# Swapping side chains in a minibinder against 5-hydroxyisourate hydrolase

The starting design is a 64-residue minibinder with one strand and three helices, resting against a mostly strand-built surface of bacterial 5-hydroxyisourate hydrolase. All structures and binding outcomes here come from computation, and none has been measured.

Target: MSQAQSRGPDCASRTRAGGSAATERHLAGGRLTTHVLDTANGMPARGLRLTLSFLTDVGSAPLKTLLTNGDGRCDAPLLEGDDLRPGWYEIAFDVGSYYAGLGRTEEDGFLGIVPVRFQVTNWQAHYHVPLLVAPFGYSTYRGS

Starting binder: GYQIQATPEFRRNLENILRRLEDAARYGADEPERRFVRMIENFFGVDDIEDAIAHTRAVIAAAQ

In the binder's first helix, Phe10 lies against a target patch that includes Leu132 and Tyr138, while Asn13 and Ile17 meet target Thr39. The second helix sets Met39, Ile40 and Phe43 around target Leu37, and its Asn42 hydrogen-bonds to target Arg73.

Each variant makes one swap in the reference, the best binder so far, and is compared with it.

## Thr7Val

Q: What does Thr7Val do in the loop before the first helix?

A: Predicted affinity is essentially unchanged. Threonine touches target Phe136 and valine finds no lasting contact, suggesting that this touch contributes little. The reference stays.

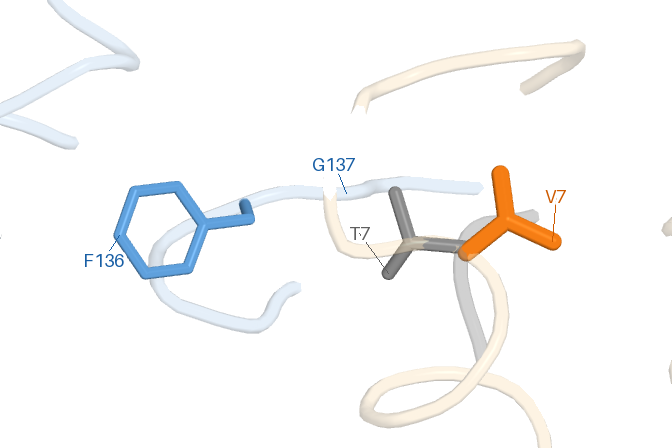
Thr7Val, with the old side chain in gray, the new one in orange, and target Phe136 and Gly137 in blue. Dashes in these pictures mark polar contacts in a single prediction; the description keeps to bonds found in a majority of the models.

## Gln5Leu

Q: How does Gln5Leu fare in the binder's strand?

A: The variant is predicted to bind much more tightly and becomes the reference. Glutamine has no stable partner, whereas leucine lies against target Phe110, Gly137 and Tyr138 and forms a backbone-to-backbone hydrogen bond with Tyr138. Nonpolar packing probably helps the two strands pair.

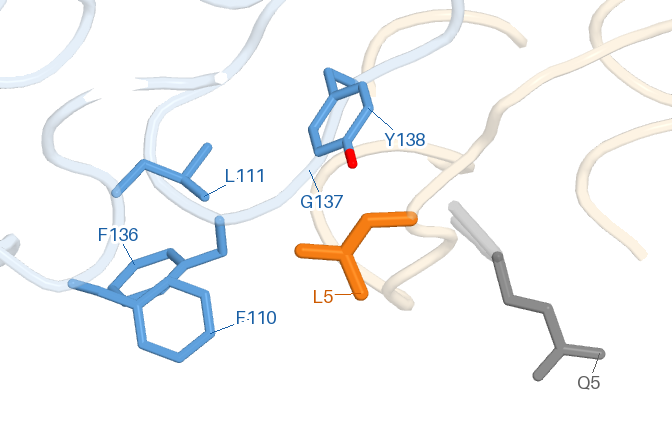
Gln5Leu beside target Phe110, Gly137 and Tyr138.

## Phe43Thr

Q: What follows from Phe43Thr in the second helix?

A: Predicted affinity is far lower, so phenylalanine stays. Its ring spans target His35 to Leu37 and Pro130 to Leu132. With threonine the binder cannot be placed reliably, plausibly because a small polar group cannot cover this largely nonpolar patch.

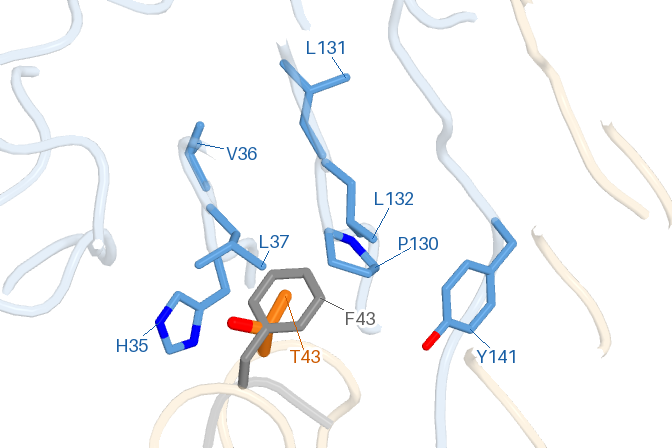
Phe43Thr with target His35, Leu37, Pro130 and Leu132.

## Ile17Val

Q: Does Ile17Val matter in the first helix?

A: It is predicted to be harmful and is dropped. One carbon smaller, valine only grazes target Thr39, where isoleucine packs. Binder Asn13 also loses its hydrogen bond to Thr39, so the packing may support that bond.

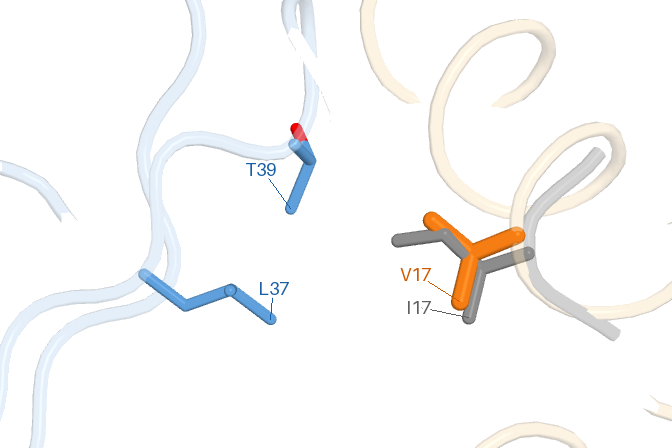
Ile17Val near target Leu37 and Thr39.

## Leu5Phe

Q: What happens when Leu5Phe puts a ring on the strand?

A: The variant ties by the score, and leucine stays. Phenylalanine keeps target Phe110 and Tyr138, backbone bond included, and trades Gly137 for Leu111 and Phe136. Either sizeable nonpolar side chain appears to serve.

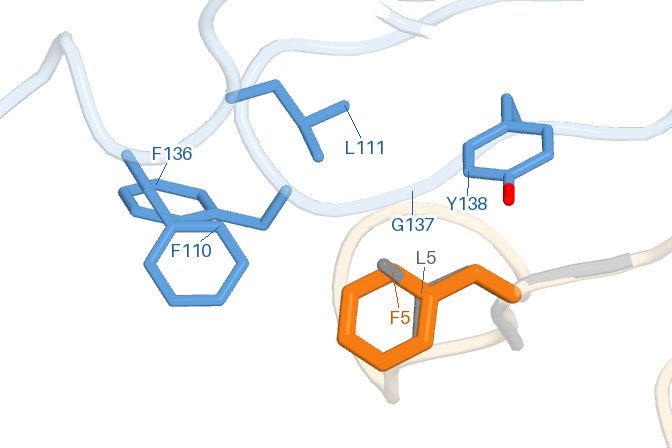
Leu5Phe among target Phe110, Leu111, Phe136 and Tyr138.

## Leu5Val

Q: And Leu5Val at the same position?

A: This variant is predicted to bind more weakly and is set aside. Valine keeps the backbone bond to target Tyr138 but misses Phe110, and binder Phe36 loses target Gly42. The shorter reach is a likely cause.

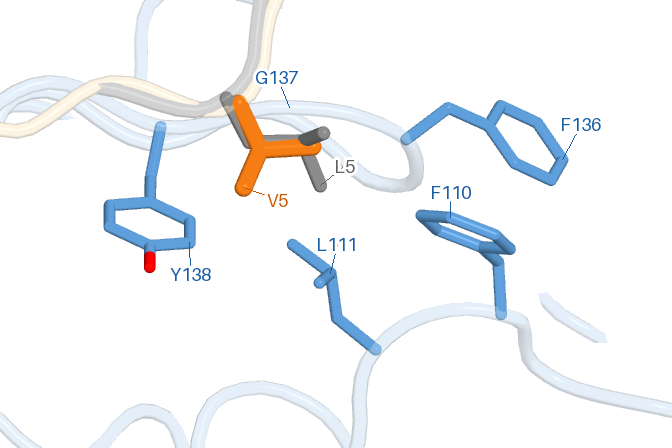
Leu5Val beside target Phe110, Gly137 and Tyr138.

## Phe10Glu

Q: How does the first helix respond to Phe10Glu?

A: The swap is predicted to be very harmful and is discarded. Phenylalanine covers target Leu132 to Ala134 and Gly137 to Ser139, while glutamate leaves the binder's placement uncertain. Burying a charge on that surface is probably costly.

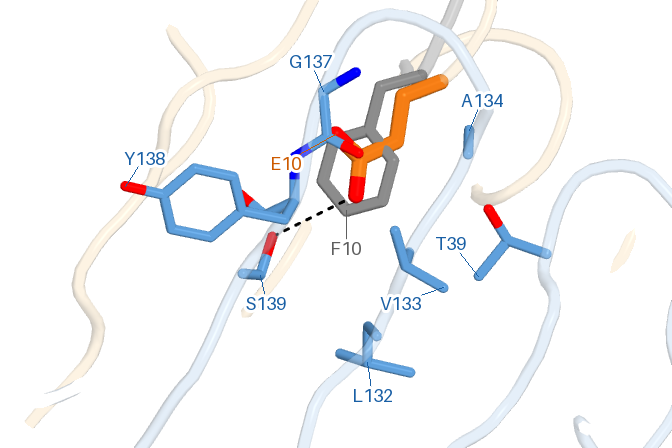
Phe10Glu with target Leu132, Ala134 and Tyr138.

## Asn13Ser

Q: What comes of Asn13Ser, a turn further along?

A: Predicted affinity is much higher, making this the new reference. Like asparagine, serine touches and hydrogen-bonds to target Thr39, but now binder Leu14 reaches Thr39 too. The smaller side chain may let the helix settle closer.

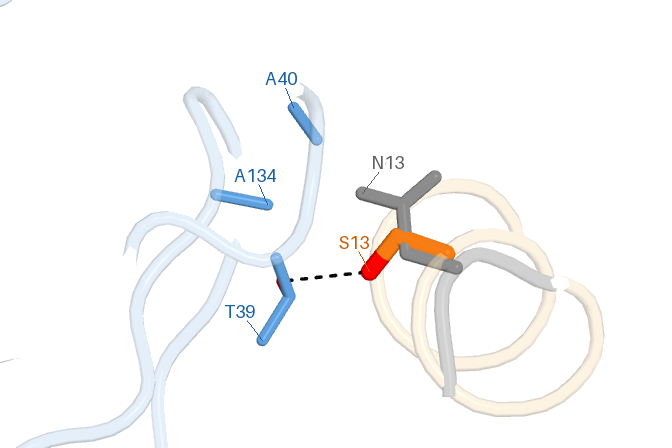
Asn13Ser near target Thr39, Ala40 and Ala134.

## Ile4Glu

Q: What if Ile4Glu adds a charge to the strand?

A: It is predicted to be harmless, but brings no gain and is not kept. Both side chains rest on target Ser139, so this position does not seem to need a hydrophobic residue.

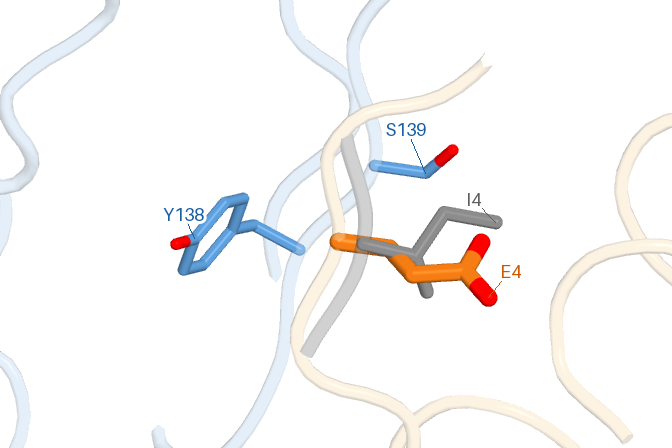
Ile4Glu beside target Tyr138 and Ser139.

## Leu5Lys

Q: How does Leu5Lys compare, one position over?

A: It is inferior by the score, and leucine remains. Lysine keeps leucine's partners, while binder Tyr2 gains target Thr140 and binder Phe10 gains target Thr39. The contacts do not explain the drop, though a charge near target Phe110 may be unfavorable.

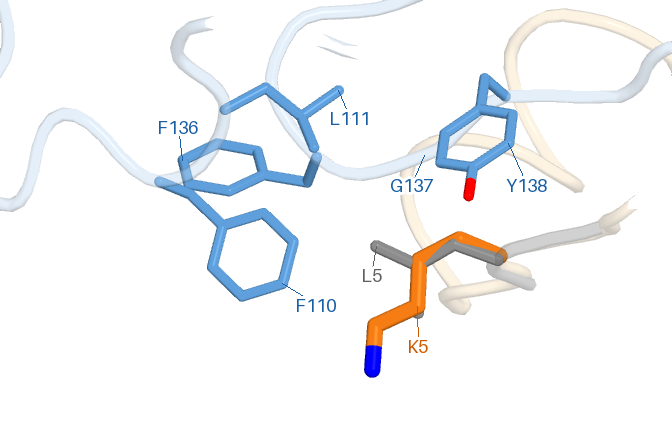
Leu5Lys with target Phe110, Gly137 and Tyr138.

## Ile17Leu

Q: Does moving a branch with Ile17Leu affect the first helix?

A: Predicted affinity holds level, and the reference stands. Both isomers pack against target Thr39, which suggests that reach matters more here than branching.

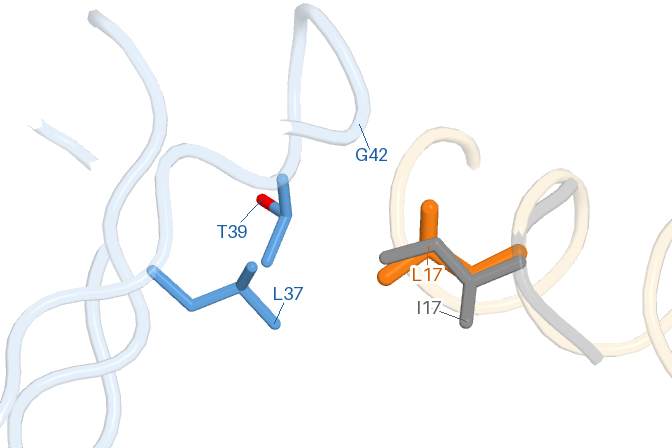
Ile17Leu near target Leu37, Thr39 and Gly42.

## Tyr2Ser

Q: What does Tyr2Ser do in the binder's N-terminal loop?

A: The variant is predicted to bind about as tightly and is not adopted. Tyrosine leans on target Tyr141, whereas serine only brushes Thr140 and Tyr141. Binder Glu9 also loses its hydrogen bond to the backbone of target Phe136. Neither interaction appears essential.

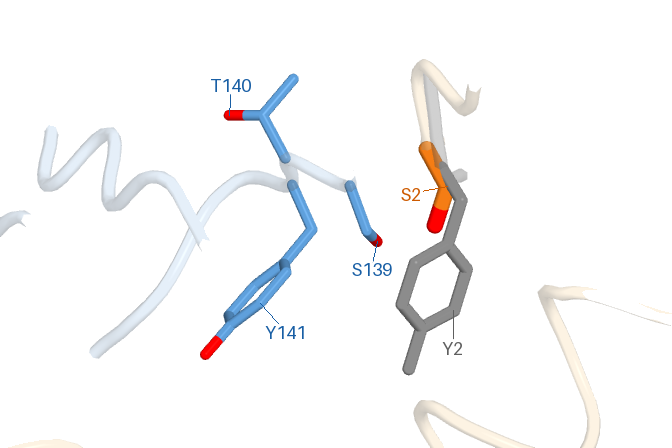
Tyr2Ser beside target Thr140 and Tyr141.

## Phe43Trp

Q: How does a larger ring, Phe43Trp, fare in the second helix?

A: The variant is predicted to bind far more weakly, so phenylalanine is retained. Tryptophan touches the same target residues. Binder Glu9 loses its bond to target Phe136, but Tyr2Ser tolerates that loss. The contacts leave the drop unexplained, although the bulkier ring may fit poorly.

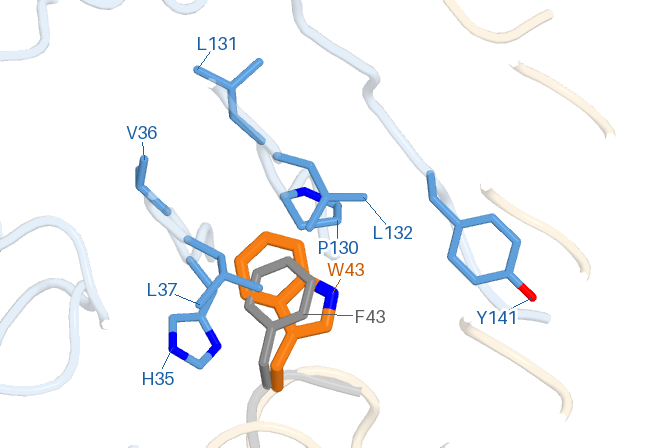
Phe43Trp among target His35, Leu37, Pro130 and Leu132.

## Tyr2Leu

Q: What about Tyr2Leu, back near the N-terminus?

A: It is equivalent by the score, and tyrosine stays. Leucine gives up the packing on target Tyr141 and merely skims it and Thr140, further evidence that this position is permissive.

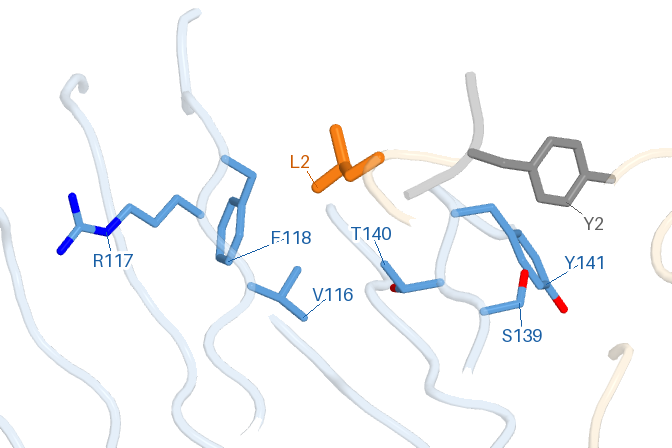
Tyr2Leu with target Arg117, Thr140 and Tyr141.

## Thr7Trp

Q: What is the effect of Thr7Trp in the loop after the strand?

A: Predicted affinity is much lower, and the swap is rejected. In this reference, threonine touches target Phe136 and hydrogen-bonds to its backbone. Tryptophan does both and adds target Phe110, while binder Phe10 gains target Thr39. However, binder Gln3 loses its bonds to the backbones of target Arg117 and Thr140, and binder Tyr2 leaves target Tyr141. The large ring may pull the strand out of place.

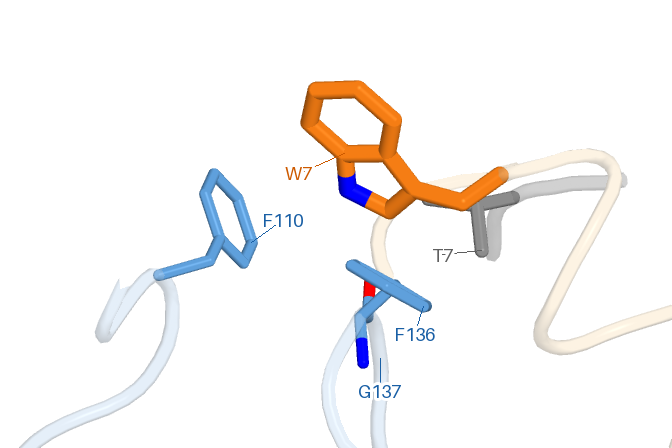
Thr7Trp near target Phe110, Phe136 and Gly137.

## Phe10Thr

Q: Where does Phe10Thr, in the first helix, leave the design?

A: It is far inferior by the score and is not kept. Without the ring against target Leu132, Tyr138 and their neighbors, no dependable binding arrangement emerges. Since uncharged threonine fares badly like glutamate, losing the ring is probably the shared problem.

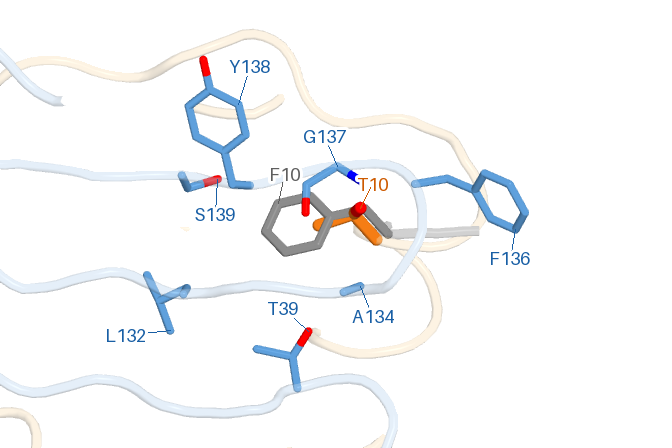
Phe10Thr with target Leu132, Gly137 and Tyr138.

## Ile4Thr

Q: What does a hydroxyl on the strand do in Ile4Thr?

A: The swap is predicted to be helpful and joins the reference. Threonine keeps isoleucine's packing on target Ser139 and adds a hydrogen bond to it, the likely source of the gain. Both residues are beta-branched, a shape that suits strands.

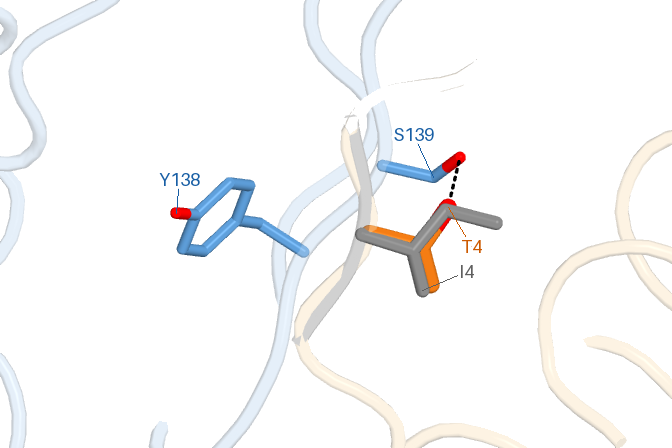
Ile4Thr beside target Tyr138 and Ser139.

## Ile17Leu alongside Thr4

Q: Does Ile17Leu behave differently with binder Thr4 present?

A: It is again predicted to be harmless, without a gain, so isoleucine stays. Leucine maintains the contact with target Thr39, and binder Phe36 parts from target Gly42 at no apparent cost.

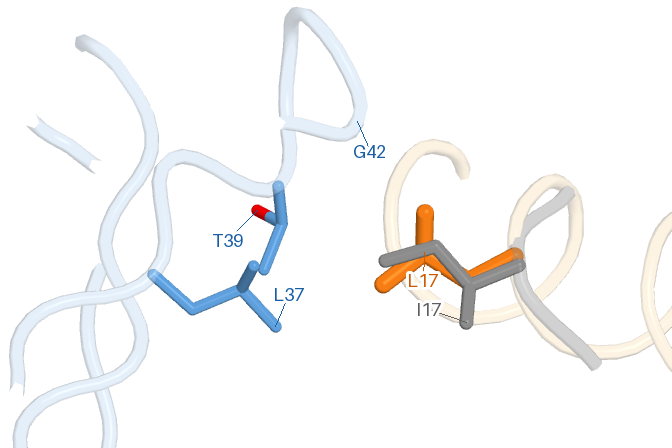
Ile17Leu with target Leu37, Thr39 and Gly42.

## Thr4Tyr

Q: How does the strand take Thr4Tyr?

A: Predicted affinity is lower, so threonine remains. Tyrosine still touches target Ser139 but loses the hydrogen bond, presumably because its hydroxyl sits too far out. A new contact between binder Phe10 and target Ala134 does not compensate.

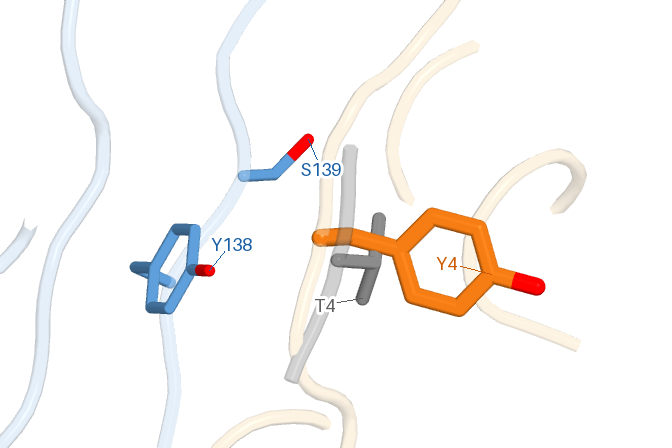
Thr4Tyr beside target Tyr138 and Ser139.

## The final design

The best design combines Gln5Leu, Asn13Ser and Ile4Thr. It is predicted to bind much more tightly than the start, with a confidently modelled interface.

Final binder: GYQTLATPEFRRSLENILRRLEDAARYGADEPERRFVRMIENFFGVDDIEDAIAHTRAVIAAAQ

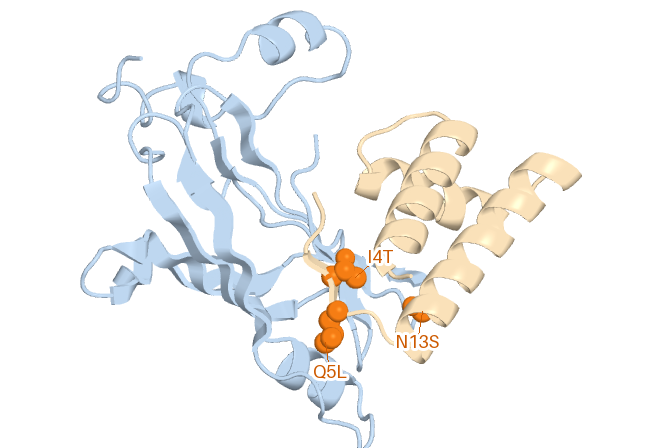
The final complex, with the target in pale blue, the binder in pale orange and the changed side chains as orange spheres.

## What this target wants

The predictions favor phenylalanine at binder positions 10 and 43, covering the surface around target Leu132. They also favor a binder strand paired with the backbone of target Tyr138 and Thr140, carrying threonine at position 4 to bond with target Ser139 and leucine or phenylalanine at position 5. Facing target Thr39, they prefer a small hydrogen-bonding serine at binder position 13 and isoleucine or leucine at 17. Position 2 tolerates variety.

The binder changes they disfavor are polar replacements for either anchoring phenylalanine, tryptophan at 7 or 43, valine at 5 or 17, lysine at 5 and tyrosine at 4. On this surface, a side chain's fit appears to matter more than how many neighbors it touches.